# An antibody Fv against an ATP synthase subunit, one mutation at a time

The target was the ATP synthase F1 complex delta/epsilon subunit N-terminal domain-containing protein from the Parcubacteria group.

Target sequence: MSSELQLKIISLKEVVYNDYVDSVTLPTKAGEITVLPHHAPLISHLAKGTLRARRRGSEGHPKAFDIQGGFMEITSNSRLTVLLG

Starting Fv, with heavy (HC) and light (LC) chains each numbered sequentially: VH: QVQLVQSGAEVKKPGASVKVSCKGSGYTFTDVFVHWVRQAPGQRLEWIGEIRPKSGRARYNQKFKGRVTLTVDISASTAYMELSSLRSEDTAVYYCARVSGKLGVPDIWGQGTLVTVSS VL: DVVMTQSPLSLPVTPGEPASISCRSSQSLLLGFKINLLNWYLQKPGQSPQLLIYGASNRASGVPDRFSGSGSGTDFTLKISRVEAEDVGVYYCMQDLEYPLTFGQGTKVEIK

The predicted pose of the binder on its target:
């Protein structure tokens, strides 16, 4: 079975986004990165900027989130969790 | 009211396949994830996988390595789990559960489907 | 896989008394120094699991306030301030940080 990249964005007390995506581009304090399926595990601080998620079947328009900072964690098995804040 | 209703109990022989259905009602089927979990007699709950009905994309516990397939029929608001090459250790109650987008965790579970694998 | 370990595995109680259940994970469930991805479920006899607590400490809708969750990182506790007869069943913790999602062994709470 293929491994899917899942993006979960959490704000304070609730999940604001949770879906399978094809890629996520996000601003880290060390620079902008793009996360694809099977990305190695990583924990990083997020910089102010725009997180963009691209999805198959949404045709040409990435989902965009303006962020002020926060944390990201890529676990094994292609889950990207973003904590805003 | 939100509920998940699963298909009835099944008795299978080793090597066969089983397909369990899970019909959701009282919520928008494409707004959730559907998870599958099983519980063998006297054992802990075991996660099988999840599917996003909106896209049909799924993720699996590698323990089942190519034996499980998750599908949906959006028009019927129904999720399916098919488990192939059945073994006696696959005897368990199989549950579906939804994960709403806002809560983000499995909150509503189906009643369970007993699958018995015996020679 | 993240291993979830519960203690005790069997917990006989007298109605009206408190109960406490421990759950430990083989790795930290704390995300971003703020959020623990740990949930608690109750499976009453003959029933499917029902969500009690999510995010270590948030009660799910309709769950009585006698249930409370606490802990962080690798050590978590579910407390029932005054056990009622309807609280019997098996309690499971579940981690939601890493795939595959994993559950503890269960703690069977029963009236003695």
């Amino acid at each position: 079975m293929s491994s899917e990249l899942q993006l979960k964005i959490i704000s304070l007390k609730e999940v604001v986004y949770n879906d399978y995506v094809d890629s996520v581009t996000l601003p880290t304090k060390a620079g902008e990165i793009t996360v694809l399926p099977h990305h190695a595990p990583l924990i990083s601080h997020l910089a102010k900027g725009t997180l963009r998620a691209r999805r198959r079947g949404s045709e040409g328009h990435p989902k965009a989130f303006d962020i002020q900072g926060g944390f990201m964690e890529i676990t094994s098995n292609s889950r990207l969790t973003v904590l805003l804040g | 009211q939100v509920q998940l209703v699963q298909s009835g109990a099944e008795v299978k022989k080793p090597g066969a396949s089983v397909k369990v259905s899970c019909k959701g009602s009282g919520y928008t089927f494409t707004d959730v994830f559907v998870h599958w979990v099983r519980q063998a007699p006297g054992q802990r709950l075991e996660w099988i996988g999840e599917i996003r009905p909106k896209s049909g994309r799924a993720r699996y516990n590698q323990k089942f390595k190519g034996r499980v397939t998750l599908t949906v029929d959006i028009s019927a608001s129904t999720a399916y789990m098919e488990l192939s090459s059945l073994r006696s250790e696959d005897t368990a109650v199989y549950y579906c559960a939804r994960v709403s987008g806002k809560l983000g965790v499995p909150d509503i579970w189906g009643q369970g489907t007993l699958v018995t694998v015996s020679s | 896989d993240v291993v979830m370990t519960q203690s005790p595995l069997s917990l006989p109680v007298t109605p009206g008394e408190p109960a406490s259940i421990s759950c430990r994970s083989s790795q930290s469930l704390l995300l971003g120094f703020k959020i623990n991805l740990l949930n608690w479920y109750l499976q009453k006899p003959g029933q499917s699991p029902q969500l009690l607590i999510y995010g270590a400490s948030n009660r799910a809708s309709g769950v009585p306030d006698r249930f409370s969750g606490s802990g962080s990182g690798t050590d978590f506790t579910l407390k029932i301030s005054r056990v009622e007869a309807e609280d019997v069943g098996v309690y499971y913790c579940m981690q939601d940080l890493e795939y595959p999602l994993t559950f503890g062994q269960g703690t069977k709470v029963e009236i003695k």

Every structure and change in binding described here was predicted by a computational model, and none was measured.

## LC CDR3 and the HC loops around target Y20

The first step, LC Y99E, made the Fv bind worse in the prediction. In the parent, meaning the best design so far, this CDR3 tyrosine hydrogen-bonded to target Q6, lay against target N77 and R79, and bonded to N77 through its backbone. The glutamate variant could not be placed reliably, but losing the ring's broad surface was a plausible cost.

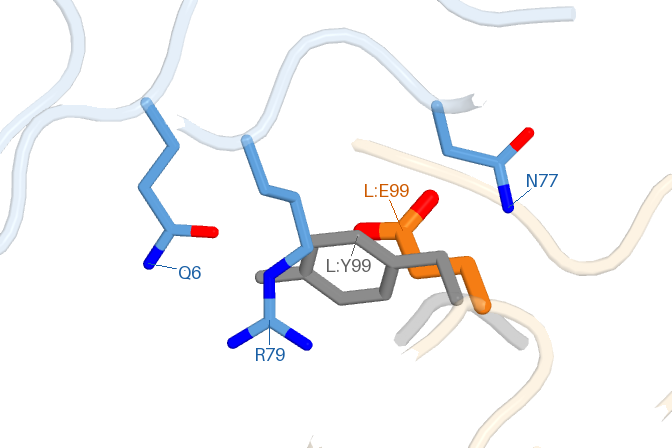
LC Y99E near target Q6, N77 and R79, with the old side chain in gray, the new one in orange and target residues in blue. Each close-up shows one of several predicted models, with close polar atoms joined by dashes; a bond that most other predictions lack is treated as absent in the text.

My read on HC E50D, in CDR2, was a probable loss in predicted affinity. The glutamate had both touched target Y20 and hydrogen-bonded to it. Aspartate keeps the charge but is one carbon shorter, so it may have fallen short of the tyrosine, though there was no dependable pose to check.

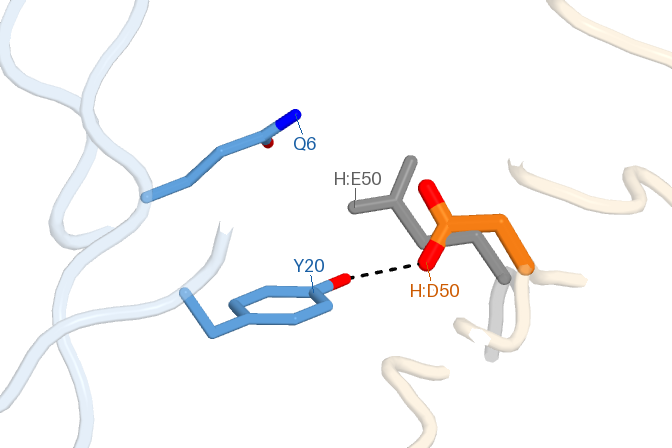
HC E50D with target Q6 and Y20.

The HC R57K mutation, in the same loop, seemed to hurt modelled binding. Arginine had rested against target E4 and Y20 and formed salt bridges with target E4 and D22. Lysine kept only the Y20 contact. Positive charge alone was apparently not enough, perhaps because arginine's wide, forked tip can span two acids more easily.

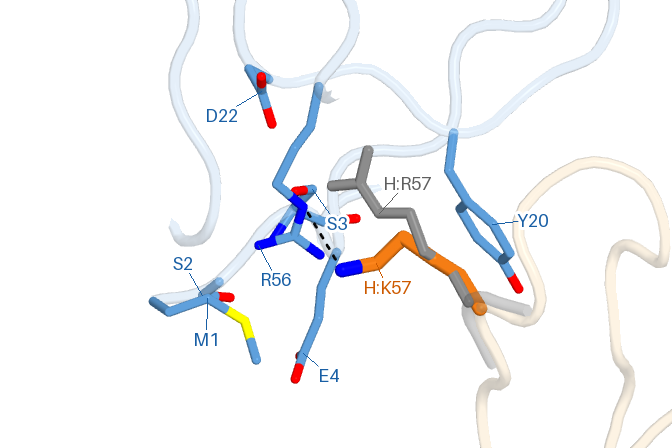
HC R57K among target residues including E4, Y20, D22 and R56.

HC F33R, in CDR1, made predicted binding far worse. The phenylalanine had lain across target N18, D19 and Y20, a stretch of strand. Arginine could in principle pair with that aspartate, but no trustworthy pose emerged, suggesting that a flexible, charged side chain was a poor substitute for the ring.

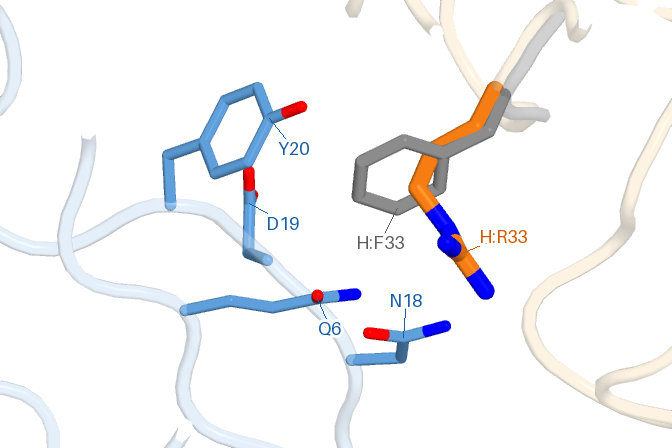
HC F33R laid onto the parent's pose, beside target Q6, N18, D19 and Y20.

I read HC F33T as a large loss in computed affinity. Again the complex could not be modelled with confidence. Threonine is small and neutral, so unwanted charge could not explain both results at this position. What they shared was the removal of a flat aromatic face from the target strand.

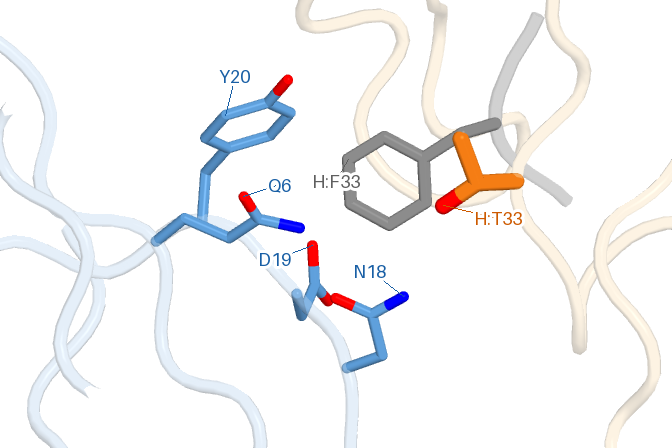
HC F33T with target Q6, N18, D19 and Y20.

Back in CDR2, HC R52K seemed to help predicted binding a great deal. Lysine preserved the arginine's packing against target D19 and Y20 and its salt bridge to D19, and added a hydrogen bond to the backbone of target N18. Its compact tip may simply have fitted this strand better.

Other contacts shifted too. HC R59 settled against target E4 and Y20 while losing its bond to the target S78 backbone, and LC L31 replaced LC K34 against target L83. The same swap had cost salt bridges at HC position 57, a reminder that the effect of a conservative mutation depends on its surroundings. The HC R52K variant became the parent.

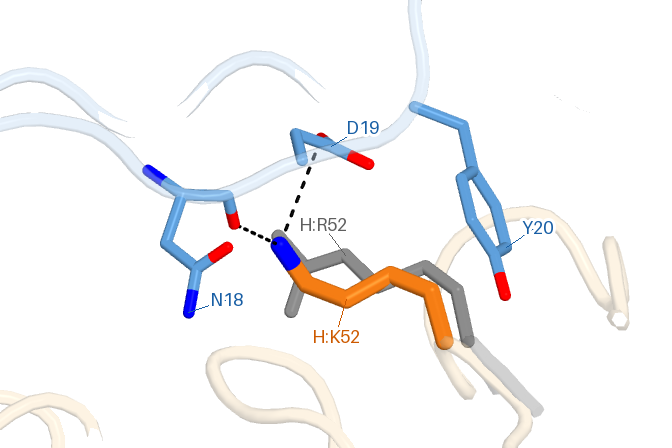
HC R52K with target N18, D19 and Y20.

HC R59L, further along CDR2, made the Fv bind worse in the model. Arginine had hydrogen-bonded to the backbone of target E4 and N77 and touched both, along with target Y20. Leucine, whose side chain cannot donate hydrogen bonds, only leaned on target S2 and E4. The salt bridge from HC K102 to target E14 also disappeared.

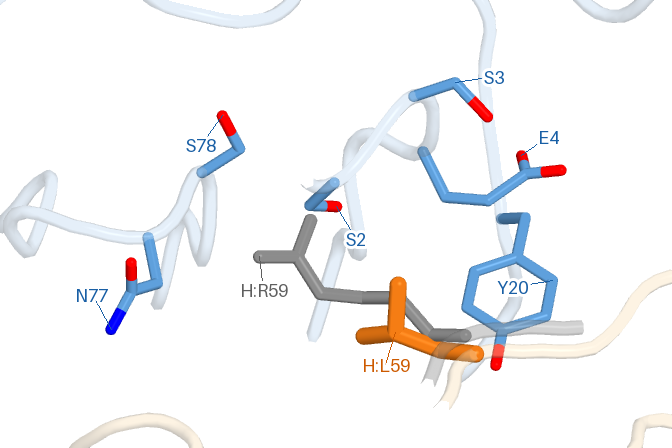
HC R59L among target residues including S2, E4, Y20 and N77.

## HC CDR3 and the two CDR1 loops

For HC K102L, in CDR3, my read was a probable drop in predicted affinity. Lysine had formed a salt bridge with target E14 and paired backbone to backbone with target V15, whereas leucine only grazed target K13. The loop appeared to slip by one residue: HC G101 took over the V15 bond, and HC L103 replaced HC G104 in bonding to target K8. Those substitutes did not restore the charge pair, which may explain the loss.

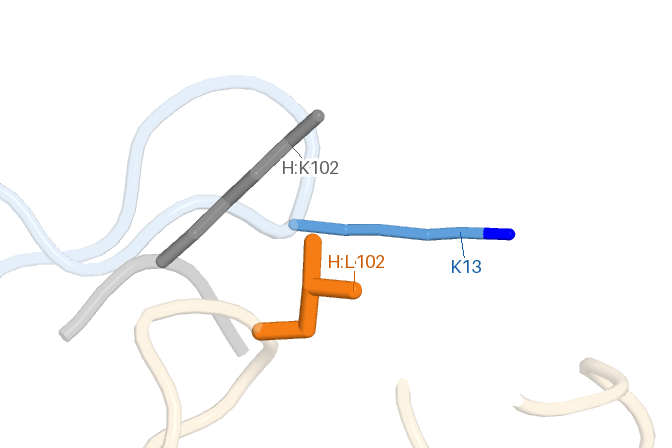
HC K102L near target K13, with the parent laid onto the variant's pose.

LC L30N, in CDR1, seemed to hurt computed binding. Both side chains scarcely reached target E73, so direct contacts explained little. LC I35 did lose its packing against target I10, hinting that the leucine helped shape the loop.

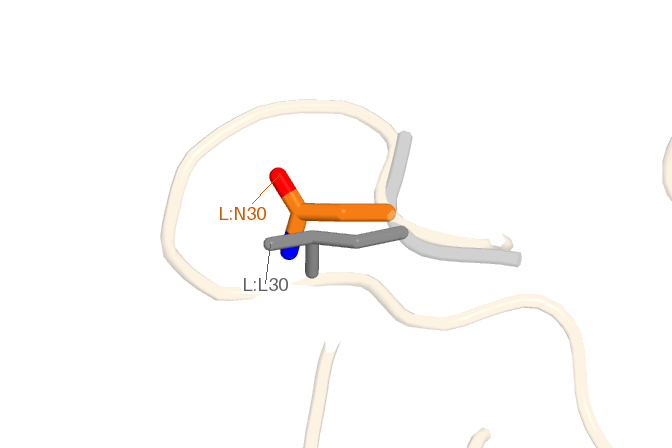
LC L30N, with no target residue close enough to be drawn.

HC F33V made the modelled binding far worse. Valine kept the position hydrophobic, yet gave no reliable pose. A short, branched side chain probably could not cover target N18, D19 and Y20 as the ring had.

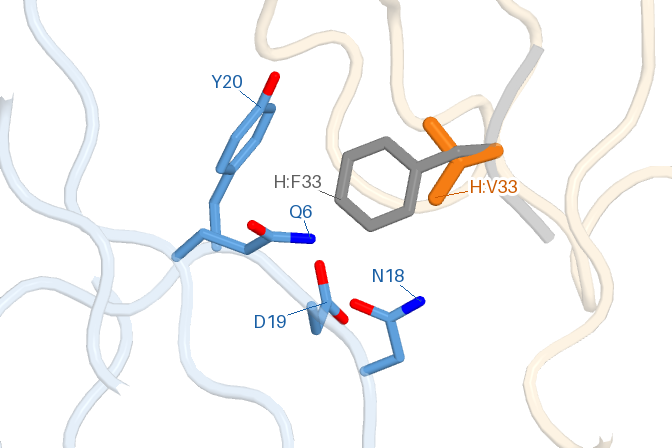
HC F33V laid onto the parent's pose, beside target Q6, N18, D19 and Y20.

HC F33N read as a steep fall in predicted affinity, also without a credible pose. Asparagine has a flat end, but a small and polar one. With charged, polar and small hydrophobic replacements all faring badly, the likeliest requirement was phenylalanine's size and shape against the target strand.

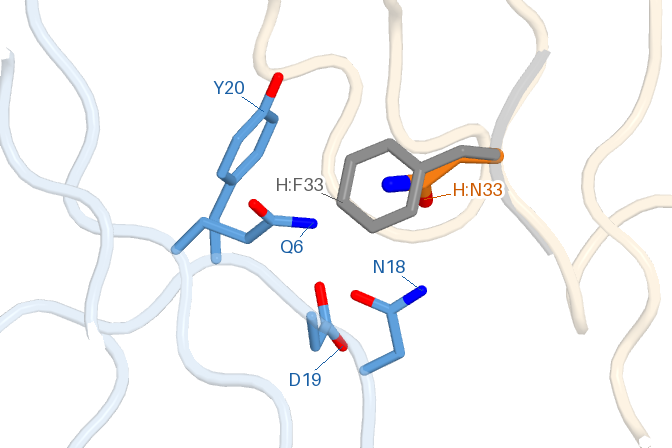
HC F33N overlaid on the parent's pose, with target Q6, N18, D19 and Y20.

## The CDR3 loops and HC CDR2

The LC D96W mutation seemed to hurt badly in the prediction. This CDR3 aspartate had formed salt bridges with target K8 and R79, and its backbone had hydrogen-bonded to R79. Tryptophan removed the charge and added considerable bulk. With no dependable structure for the variant, the two effects could not be separated.

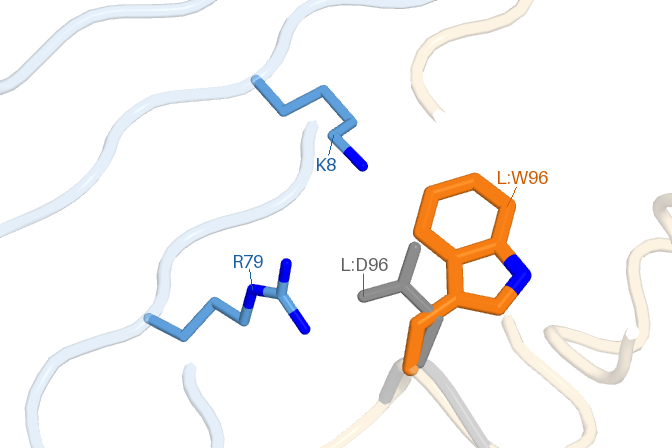
LC D96W laid onto the parent's pose, beside target K8 and R79.

HC R57Y made predicted binding worse. Tyrosine lay against target E4, Y20 and R56, and removed the positive charge that had sat close to that last residue. But it gave up the salt bridges to target E4 and D22, while HC E50 and LC I35 lost packing elsewhere. Lysine had lost the same bridges, which pointed to them as arginine's main contribution.

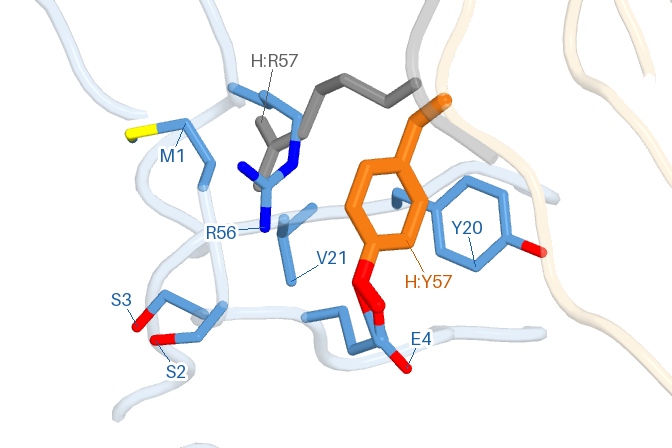
HC R57Y among target residues including E4, Y20 and R56.

My read on LC L97Y, in CDR3, was a probable gain in computed affinity. Leucine had engaged target T75. Tyrosine still covered that residue but also reached target E73, packing against it and forming a hydrogen bond, while its backbone bonded to target R79. Nearby, the LC G32 backbone gained a bond to target E73 and LC K34 returned to target L83, although HC R59 lost some packing.

A ring tipped with a hydroxyl plausibly suited this polar strand surface better than a plain hydrocarbon did. The mutation was carried forward alongside HC R52K.

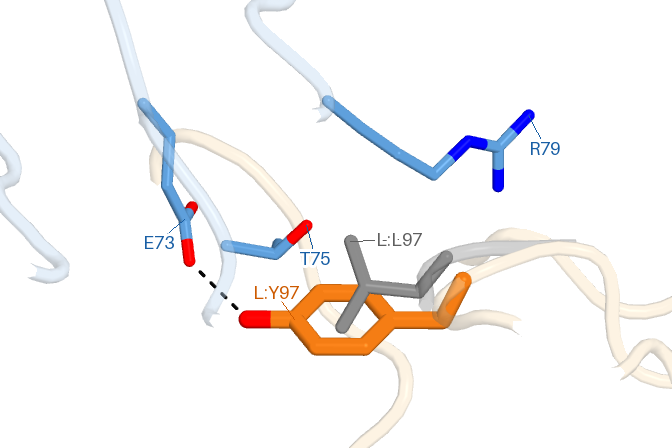
LC L97Y with target E73, T75 and R79.

Next door, LC D96N seemed to do serious harm to predicted binding. In this parent the aspartate held target R79 through a salt bridge and a backbone hydrogen bond. Asparagine is nearly the same size but neutral, and it too left the pose uncertain. Lost charge was therefore a simpler explanation than bulk for both mutations at this position.

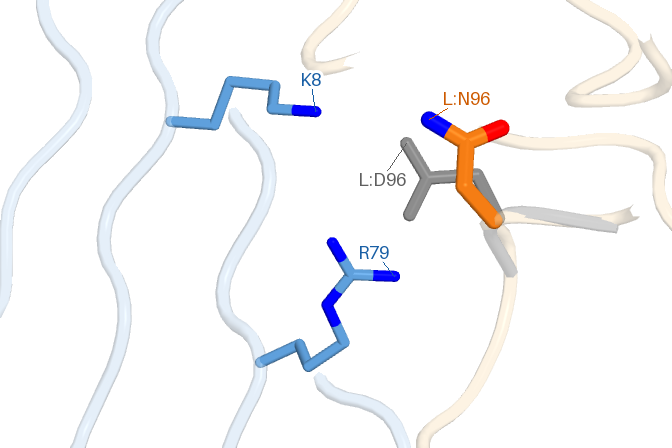
LC D96N overlaid on the parent's pose, with target K8 and R79.

LC Y99E, tried now on the updated parent, again made the Fv bind worse in the model. This time there was a pose to inspect. Glutamate still touched target N77, but lost the hydrogen bonds to target Q6 and N77 and the packing against target R79. It formed no salt bridge with that arginine, so having an opposite charge nearby did not guarantee a pairing.

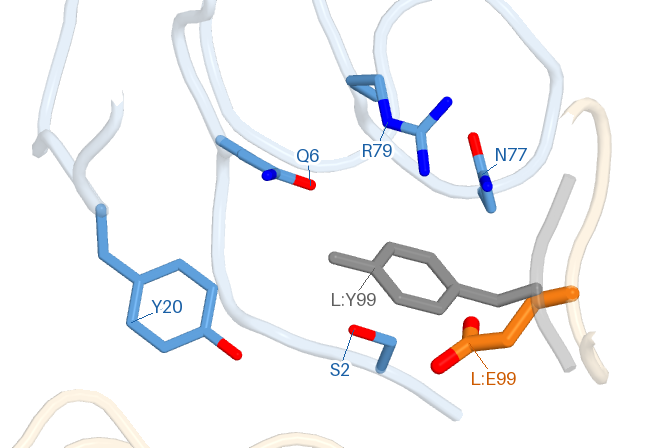
LC Y99E with target S2, Q6, Y20, N77 and R79.

I read HC V99S, in CDR3, as a large loss in modelled affinity. Valine had only brushed target N18, and serine made no consistent contact, a difference too small to explain the result. Elsewhere, despite a few new contacts, HC K52 lost its salt bridge to target D19, and the backbone bonds from HC G104 to target K8 and LC G32 to target E73 vanished. The valine may have been supporting the binding loops from beneath.

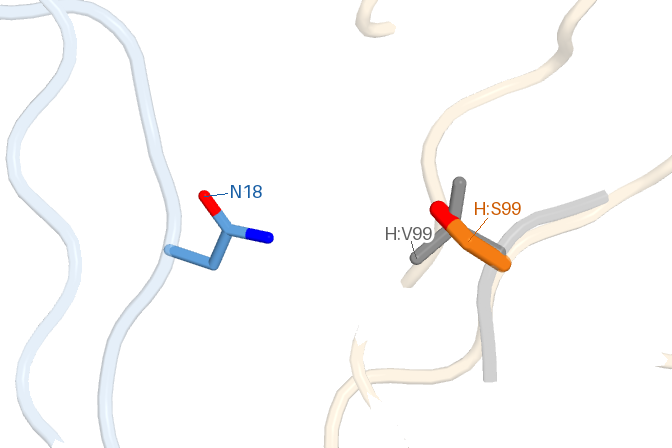
HC V99S with target N18.

The LC L101E mutation, in CDR3, seemed to help predicted binding. Leucine had hardly reached target R79, whereas glutamate formed a salt bridge with it. This was partly an exchange, since LC D96 lost its own bridge to that arginine and LC Y97 lost its backbone bond to it. Meanwhile LC E98 gained packing and a hydrogen bond at target T75, and HC R59 regained target Y20. The new pairing may have let the loop sit more comfortably, and the mutation was kept.

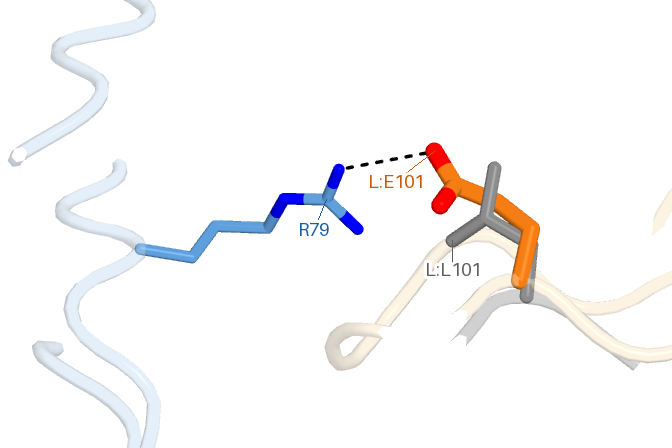
LC L101E with target R79.

## The whole interface

The best design combined HC R52K, LC L97Y and LC L101E. It was predicted to bind far better than the starting Fv, and its interface was modelled with confidence.

Final sequences: VH: QVQLVQSGAEVKKPGASVKVSCKGSGYTFTDVFVHWVRQAPGQRLEWIGEIKPKSGRARYNQKFKGRVTLTVDISASTAYMELSSLRSEDTAVYYCARVSGKLGVPDIWGQGTLVTVSS VL: DVVMTQSPLSLPVTPGEPASISCRSSQSLLLGFKINLLNWYLQKPGQSPQLLIYGASNRASGVPDRFSGSGSGTDFTLKISRVEAEDVGVYYCMQDYEYPETFGQGTKVEIK

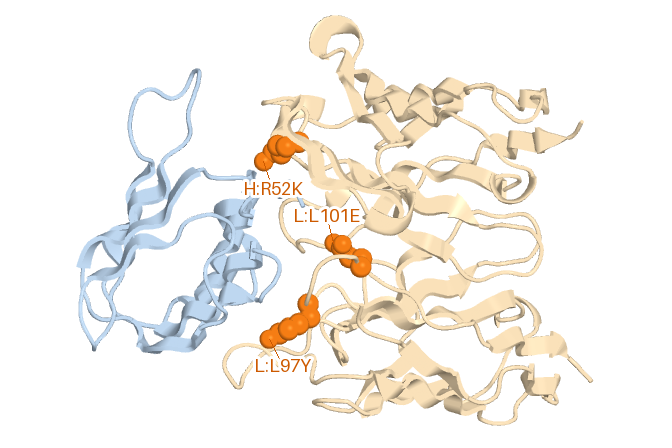
The whole final complex, with the target in pale blue, the binder in pale orange and side chains that differ from the start as orange spheres.

On the HC side, the predictions favored a close fit around target N18, D19 and Y20: phenylalanine at HC 33 to cover the strand, glutamate at HC 50 to reach the tyrosine, and lysine at HC 52 to engage both the aspartate and the backbone. They also favored arginine at HC 57 for target E4 and D22, arginine at HC 59 for bonds to the target backbone, and lysine at HC 102 for target E14.

On the LC side, they favored acids near target R79, with aspartate at LC 96 and glutamate at LC 101, although the aspartate was not retested after the glutamate took over its salt bridge. Tyrosines at LC 97 and LC 99 supplied packing together with hydrogen bonds to target E73 and Q6, respectively.

The changes to avoid, by these predictions, were removing the rings at HC 33 or LC 99, neutralizing salt-bridge partners, and assuming that side chains of equal charge were interchangeable. Polar replacements for HC V99 and LC L30 were also disfavored, even though those hydrophobic residues hardly met the target.